# Reading a minibinder's interface with a DUF4391 protein

The starting design is an 80-residue minibinder that lays one helix across its target, a DUF4391 domain-containing protein from Flavobacteriia, with a second helix touching at the side. Nothing here comes from an assay: the structures are computed, and each outcome is a verdict on a predicted interface.

Target: MVNELLSKSLKLPSQCWVKQKLPKTFFKRNFELTISEKKFLDEGNIIQQMEVTALVNVETSNISTFKDEYVTYEEIIFITVQTTHEQFDRQKNKIVDFIHKFIPNPTVVILHDVKQLLFSVAEKRINQNDNSKSVVEKTYISKSISFENQDNATSKFLDELSFEKANKINLFNYYQHFIQCCIGLQTAQINGTFVARPYQRSKEDAYVMEEIETLKYSIAALENQAKKETQLTEMVFINTEINKHRSKIEELTNKLSK

Starting design: MDEDELKKLRKELFRLRRNQITNFVALDRLQEKIKDKSDDDDDGDGDDDDDPFDIENVISKLRKRDKRYEEIVKRVKKLR

The predicted pose of the binder on its target:
């Protein structure tokens, strides 16, 4: 059950827990949804149910607010979204992007089906052209986590989400802890070990992982080109480019380990 | 139109948007308390003498904030 896993992992102060349904009409009444967004929200097998799971603010947690010209961290909202097992992988990005787009608060989204869950967090700032809105600068999505079969890296990730382990100087640092953990679980898929690194290093790691994915895509394209090529000199050229990309991937992978 | 007025309205709108989830949760909890208090009160009226913390008065204030939000959204749309 998702609630048992969250309680055991997050260990939030009792005052933080809410666990109230968040109806789809909340979004329709309070935000300007496009026709496409209304259809997405109303599709019964994609977003089955939403819940405000917890609120973390000064009153519920004793963690201080943080506010500057670009960001406001006064309240962190935990939202749980239920979907079907069929739609989980197909729709996960759209579901989390929908929540992050419309809720301006820093939000921890927990998406689940009957067998698994994932976490998503996002960096947001005030829209410079319209200061009534926020802009999502970057979204992070953890790998899916099975309720029953958790490897060692996943177990360490869930333990690290504990309220006791987070940096609680202010709500900005507390939310950054979740970003650090999500990135750490992503890097564990590459190097096998979960580590919650400092925020700035975690951000660097995230960019390195994106570069690795770009190089892998380029290699796949070059491999397909090589299959179609009949000239020996062109085949040698293509394979040389593939080897350059593979060497770069190895270099970047070693960088993630250090 | 006065660009200072639009800027002020947008700042207020953003503040109200940041409070929408909290206000939703607060209103729902207070409505549950009204149900429980009404069920437990043998007098029917349950006069707590709670001046500014009358639960129904707080609910009325939260609903006025929702109306203010809608009004500001409409004004910002007209100015764009």
């Amino acid at each position: 059950m998702v609630n048992e896993l969250l309680s055991k992992s997050l260990k939030l102060p009792s005052q933080c827990w809410v666990k109230q349904k968040l109806p789809k009409t909340f979004f329709k009444r309070n935000f300007e949804l496009t026709i496409s967004e209304k259809k997405f929200l109303d599709e019964g097998n994609i977003i089955q149910q939403m819940e405000v799971t917890a609120l973390v603010n000064v009153e519920t947690s004793n963690i201080s607010t943080f506010k500057d010209e670009y960001v406001t961290y006064e309240e962190i909202i935990f939202i749980t979204v239920q979907t079907t097992h069929e739609q989980f992988d197909r729709q996960k990005n759209k579901i989390v992007d929908f929540i992050h787009k419309f809720i301006p608060n820093p939000t921890v989204v927990i998406l689940h089906d009957v067998k698994q869950l994932l976490f998503s967090v996002a960096e947001k700032r005030i829209n410079q052209n319209d200061n009534s809105k926020s802009v999502v600068e970057k979204t992070y999505i953890s790998k899916s986590i099975s309720f029953e079969n958790q490897d060692n890296a996943t177990s360490k990730f869930l333990d690290e989400l504990s309220f006791e382990k987070a940096n609680k100087i202010n709500l900005f640092n507390y939310y950054q802890h979740f970003i650090q953990c999500c990135i750490g679980l992503q890097t564990a898929q590459i190097n096998g070990t979960f580590v919650a690194r400092p925020y700035q290093r975690s951000k660097e790691d995230a960019y390195v992982m994106e570069e690795i994915e770009t190089l892998k895509y380029s290699i796949a394209a070059l491999e397909n080109q090589a299959k179609k090529e009949t000239q020996l000199t062109e085949m040698v050229f293509i394979n040389t480019e593939i080897n350059k990309h593979r060497s770069k991937i190895e270099e970047l992978t070693n960088k993630l380990s250090k | 139109m006065d660009e200072d007025e639009l800027k002020k309205l947008r700042k207020e709108l953003f503040r109200l948007r940041r409070n929408q989830i909290t206000n939703f949760v607060a209103l729902d909890r207070l409505q549950e308390k009204i149900k429980d208090k009404s069920d437990d009160d043998d007098d029917g009226d349950g006069d707590d003498d709670d001046d500014p913390f009358d639960i129904e008065n707080v609910i009325s204030k939260l609903r006025k904030r929702d109306k203010r939000y809608e009004e500001i959204v409409k004004r910002v749309k007209k100015l764009r």

On helix 1, binder R10, L13, F14 and R17 meet the target loop around S132, while R18 and T22 reach target E74 and E75. Further along, binder I21, F24 and V25 cover hydrophobic target residues including L22, F26 and V52. On helix 2, binder Y69 and K77 meet target N30 and E32.

Each trial makes one or more replacements in the binder and is compared with the incumbent, the best design so far.

## Helix 2 and the flank of helix 1

Q: Binder E70, on helix 2, has no steady contact with the target. What does E70Q do?

A: Predicted affinity increases, and Q70 is carried forward. The glutamine only brushes target R29 and N30, while binder R80 gains a salt bridge with target E32. Removing a negative charge in the region of E32 may help indirectly.

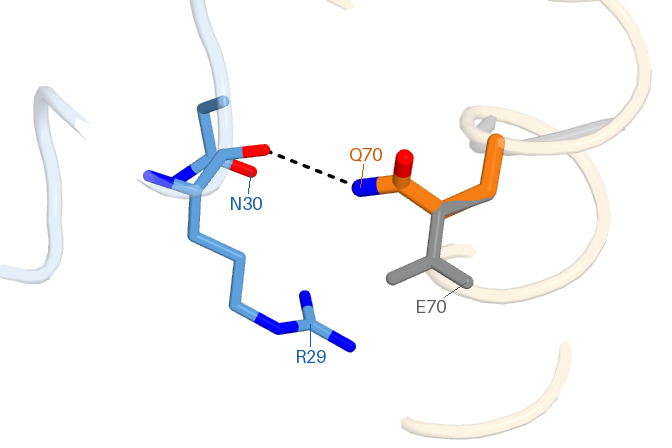
E70Q beside target R29 and N30, with the old side chain gray, the new one orange and target residues blue, as in all the close-ups. In every panel, a dashed line is a polar contact in that particular model; a bond that most other predictions lack is treated as absent in the text.

Q: Binder R18 rests against target T72 and P104, forms a salt bridge with E74, hydrogen-bonds through its backbone to N105 and lies near the like-charged K67. How does R18K fare?

A: It is predicted to be tolerated, with no gain, so R18 stays. Lysine reproduces all these contacts, suggesting that they do not depend on arginine's particular head group.

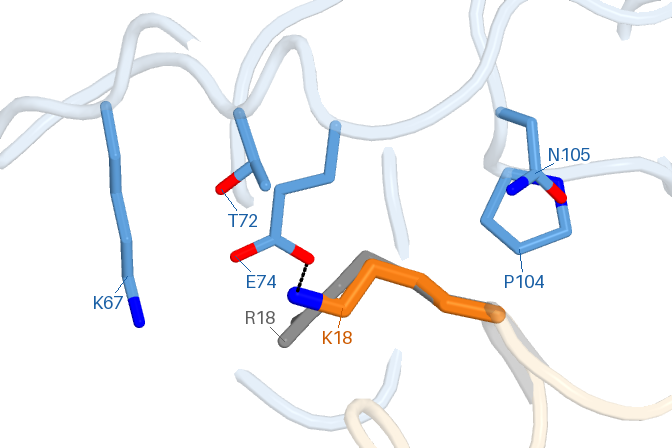
R18K with target K67, T72, E74, P104 and N105.

Q: Binder K11, in helix 1, grazes target N131. What follows from K11P?

A: The replacement is predicted to be advantageous and joins the incumbent. Proline sits more closely against N131. Since it lacks a backbone amide hydrogen and usually strains a helix, this small contact hardly explains the result.

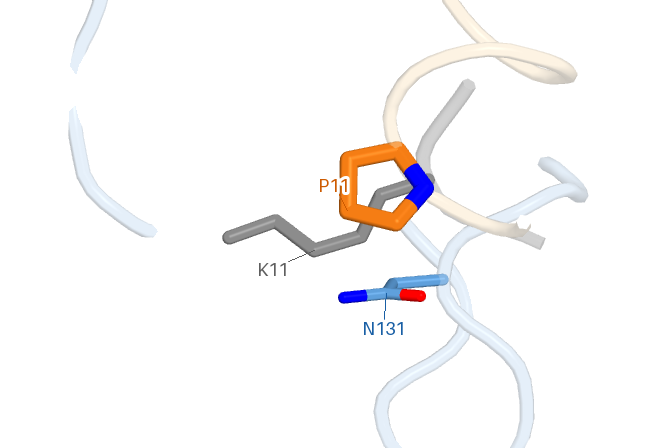
K11P next to target N131.

## The central face and the rim

Q: Binder F14 lies against target I126 and S132 to S134, T22 hydrogen-bonds to target E75, and F24 covers target L22, P23 and F26. What happens with F14Y, T22R and F24Y together?

A: Predicted affinity is about unchanged, and none is kept. R22 forms a salt bridge with E75, and Y24 adds a hydrogen bond to the backbone of target K21. However, Y14 lacks the S134 contact and binder V25 loses target L55, so gains and losses may cancel.

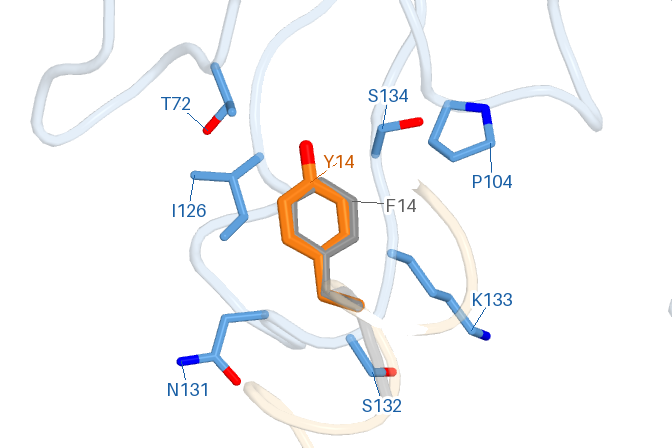
F14Y among target T72, P104, I126 and N131 to S134.

Q: Binder D66 forms a salt bridge with target R29. Does the longer side chain of D66E matter?

A: The change is predicted to be neutral, and D66 remains. Glutamate keeps the bridge, and binder Q70 gains a hydrogen bond to the backbone of target R29. Either acid apparently reaches this flexible partner.

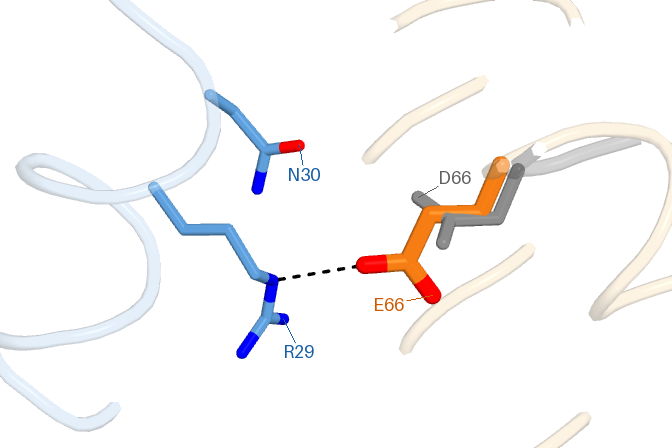
D66E near target R29 and N30.

Q: Binder Q20 touches target F26 and hydrogen-bonds to N30, T22 bonds to target E75, and V25 contacts target V18, V52 and L55. What comes of Q20V, T22H and V25T?

A: The set is predicted to be tolerated but does not displace the incumbent. V20 trades N30 for hydrophobic contact with target F31 alongside F26, H22 still bonds to E75, and T25 loses L55. The site seems to accommodate this mix, though individual effects could offset one another.

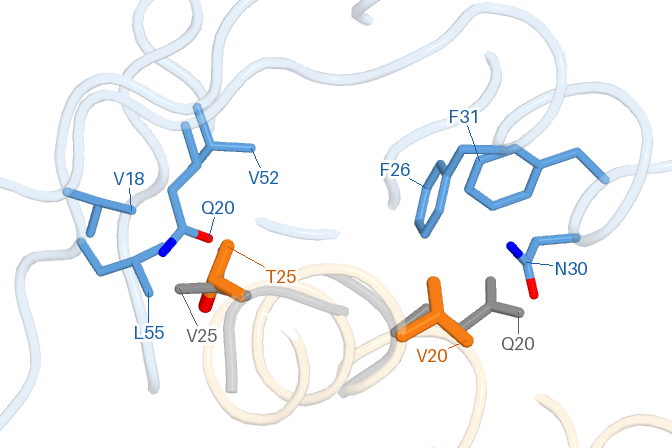
V25T and Q20V with target V18, Q20, F26, N30, F31, V52 and L55.

Q: Binder F14 sits against target I126 and S132 to S134, and I21 against target L22, F26, V52, I77 and I103. On helix 2, V73 just reaches target E32. What about F14Y, I21T and V73F?

A: Predicted affinity increases, and all three enter the incumbent. Y14 preserves the old contacts, T21 retains only I77, and F73 spreads across target N30, F31 and E32. Binder R17 also gains target F31 and P104. The larger ring at 73 plausibly fills space at the rim, but no replacement can be credited alone.

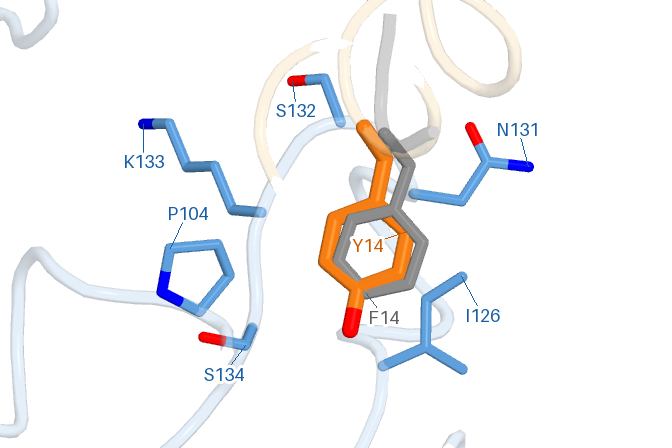
F14Y with target P104, I126 and N131 to S134.

## Facing the target's loops

Q: Binder R10 lies along target D130 to S132 and bridges to D130, R18 pairs with target E74 beside T72 and P104, and F24 covers target L22, P23 and F26. How do R10Q, R18K and F24Y fare?

A: Predicted affinity holds about level, leaving the incumbent in place. Q10 hydrogen-bonds to D130, K18 bonds to T72 without the E74 bridge, and Y24 covers the same patch. Binder R80 picks up a bridge to D130, which may compensate for the lost charge pairs.

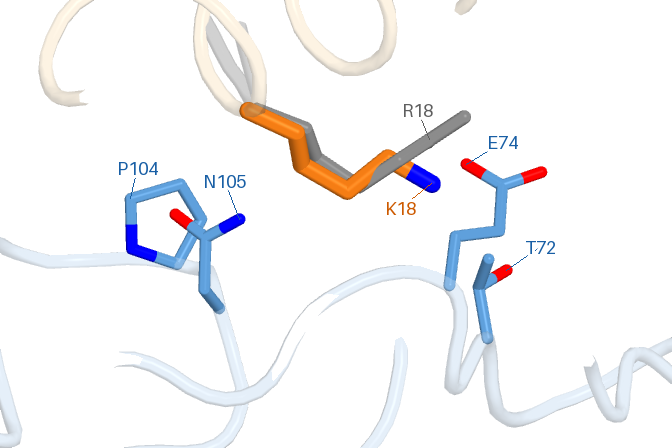
R18K beside target T72, E74, P104 and N105.

Q: Binder Y14 rests on target I126, S132, K133 and S134. With that lysine nearby, what does Y14E do?

A: It is predicted to be severely damaging and is discarded. The variant cannot be placed reliably on the target, so there are no new contacts to read. Phenylalanine and tyrosine both offer a broad ring here; glutamate probably loses that packing and brings a charge that is costly to bury.

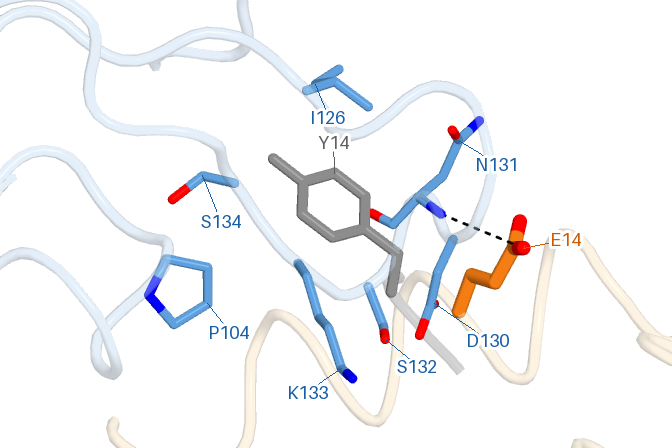
Y14E with target P104, I126 and D130 to S134.

Q: Binder R10 and R18 form salt bridges with target D130 and E74, respectively, and F73 covers target N30 to E32. What is the effect of R10W, R18H and F73L?

A: Predicted affinity decreases, so the incumbent stands. W10 extends to target N129 and H18 stays against T72, P104 and N105, but both bridges disappear. L73 only skims the rim, and binder R17 loses target F31. Trial 8 also gave up these bridges without a predicted cost, so the smaller side chain at 73 is a suspect, though it is not isolated.

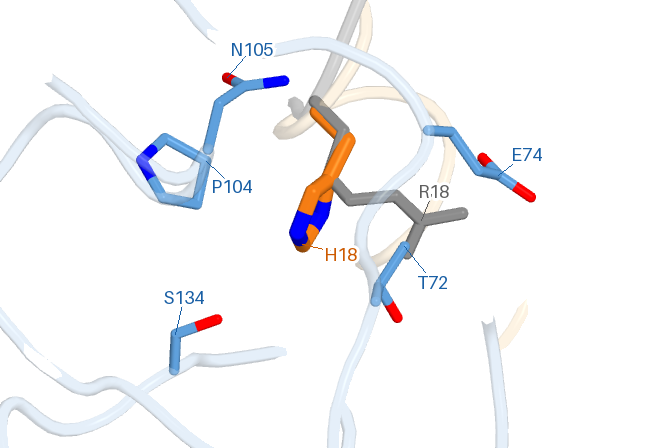
R18H among target T72, E74, P104, N105 and S134.

## Around the hydrophobic patch

Q: Binder A26 makes no lasting target contact. What does the much larger A26Y bring?

A: Predicted affinity shows no real change, and alanine stays. The tyrosine reaches target L55, but this contact is perhaps too peripheral to matter.

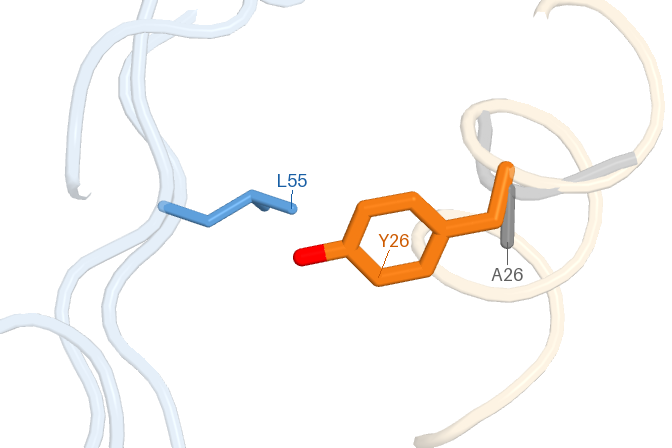
A26Y next to target L55.

Q: Binder F24 lies over target L22, P23 and F26. What does F24Y do on its own?

A: Tyrosine is predicted to be tolerated without advantage, and F24 is retained. The contacts are the same, suggesting that the ring does the work and the hydroxyl adds little.

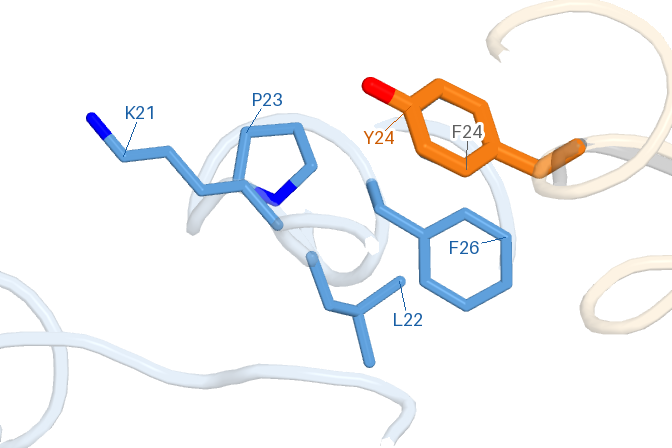
F24Y with target K21, L22, P23 and F26.

Q: Binder D28 now only lightly touches target Q20. How about D28M?

A: The predicted effect is negligible, so D28 remains. Methionine settles against target Q20, while binder R29 loses that same partner and binder Q20 loses target F26. The likely result is contact redistributed with little added.

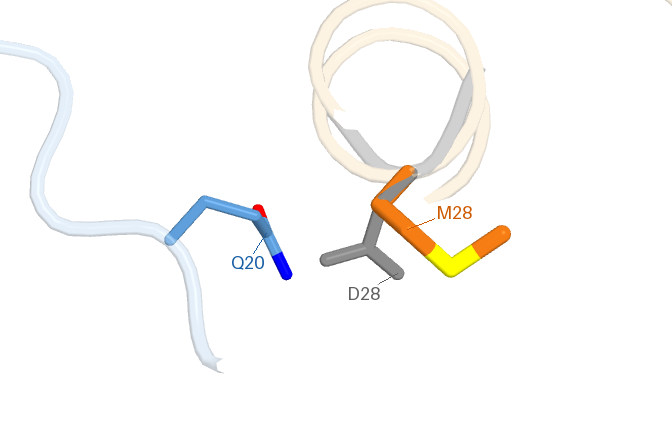
D28M beside target Q20.

## Polar side chains across the interface

Q: Binder R17 lies against target F31 and P104 and hydrogen-bonds to the S132 backbone. D28 grazes target Q20, and Q70 touches target R29 and bonds to N30. What follows from R17I, D28Q and Q70I?

A: Predicted affinity decreases sharply, and the set is dropped. No dependable binding arrangement emerges. Isoleucine side chains cannot make the hydrogen bonds at 17 or 70, and since position 28 accepted methionine, those two are the likelier causes.

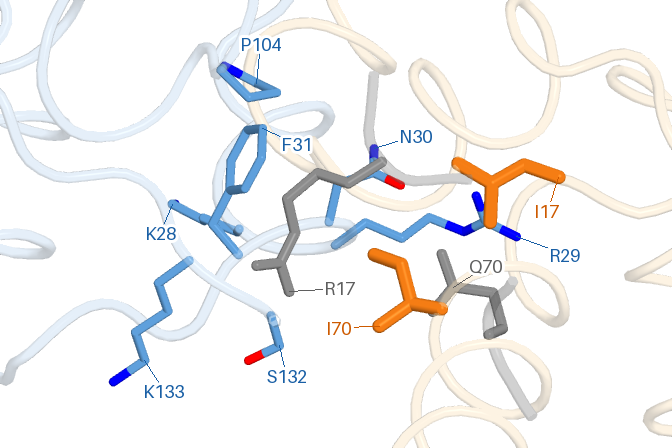
R17I and Q70I laid onto the earlier design's pose, with target K28 to F31, P104, S132 and K133.

Q: Binder Q20 contacts target F26 and hydrogen-bonds to N30. What does Q20E, almost identical in shape, do?

A: This replacement is predicted to be highly damaging, and glutamine stays. The position of the binder becomes uncertain. Valine was tolerated here within trial 6 without the N30 bond, so the probable problem is a negative charge pressed against F26.

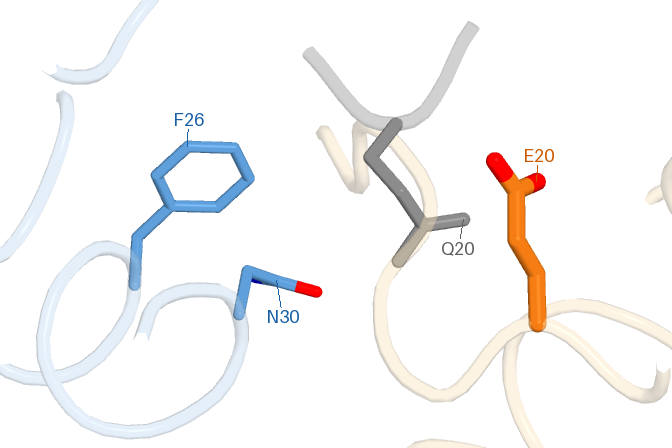
Q20E laid onto the earlier design's pose, beside target F26 and N30.

Q: Binder R29 rests against target Q20, which binder E32 also brushes, while binder Q70 meets target R29 and N30. How do R29Y, E32N and Q70G fare?

A: A large decrease in affinity is predicted, and none is adopted. Again, no trustworthy complex is obtained. Glycine removes the side chain at 70 and tends to loosen helices, which could be responsible, but the other replacements may contribute.

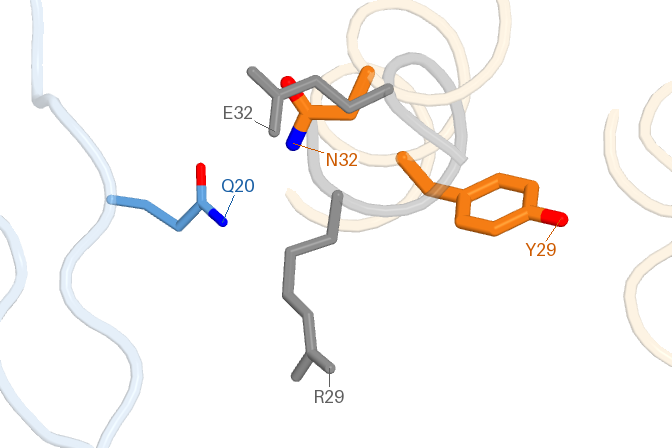
R29Y and E32N laid onto the earlier design's pose, near target Q20.

Q: Binder R10 runs along target D130, N131 and S132, with a salt bridge to D130. What does R10Q do alone?

A: It is predicted to make little difference, so R10 stays. Glutamine keeps the packing and hydrogen-bonds to D130, while binder R80 gains a bridge to D130 and a bond to S132. As in trial 8, that arginine may be standing in.

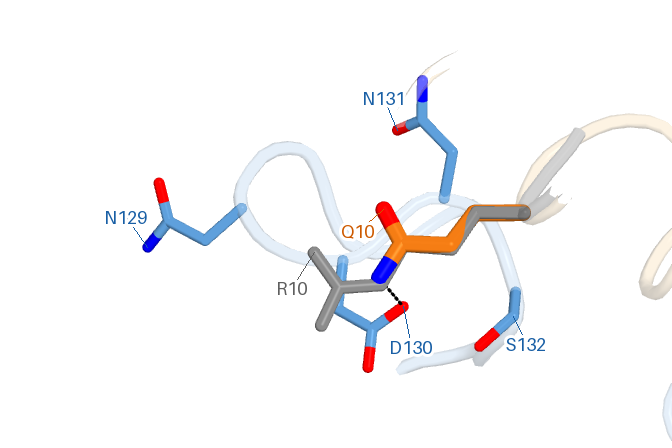
R10Q with target N129 to S132.

## What this target wants

The best design overall comes from trial 7 and carries K11P, F14Y, I21T, E70Q and V73F. Its interface is modelled with confidence, and its predicted affinity is far higher than that of the start.

Final design: MDEDELKKLRPELYRLRRNQTTNFVALDRLQEKIKDKSDDDDDGDGDDDDDPFDIENVISKLRKRDKRYQEIFKRVKKLR

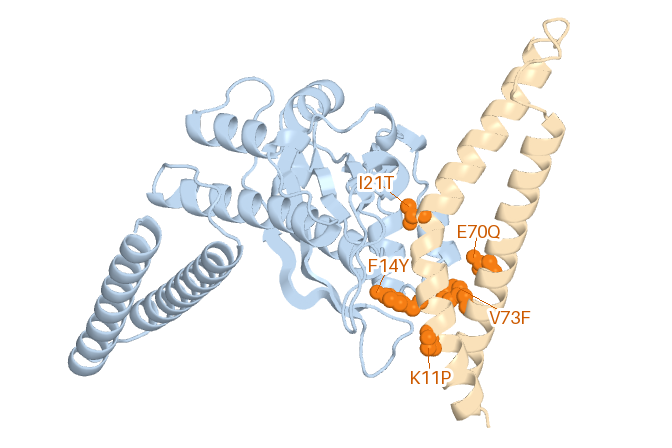
The whole final complex, with the target pale blue, the binder pale orange and side chains that differ from the start as orange spheres.

On binder helix 1, the predictions favor an aromatic ring at 14 against target I126 and the S132 loop, and an uncharged residue at 20 beside target F26. Glutamate is the clearest thing to avoid at either position. Phenylalanine or tyrosine suits 24, over target L22, P23 and F26. R17, which links target F31, P104 and S132, looks worth preserving, although it is never changed alone.

On helix 2, the predictions favor glutamine over glutamate at 70, by target N30; isoleucine and glycine there appear only in strongly disfavored combinations. They also lean toward phenylalanine at 73, across target N30 to E32, though it arrives together with Y14 and T21. P11 is favored too, for reasons that remain unclear.

There is more freedom elsewhere: arginine or glutamine at binder 10, arginine or lysine at 18, and either acid at 66. Larger hydrophobic side chains at 26 and 28 reach the target but bring no predicted benefit.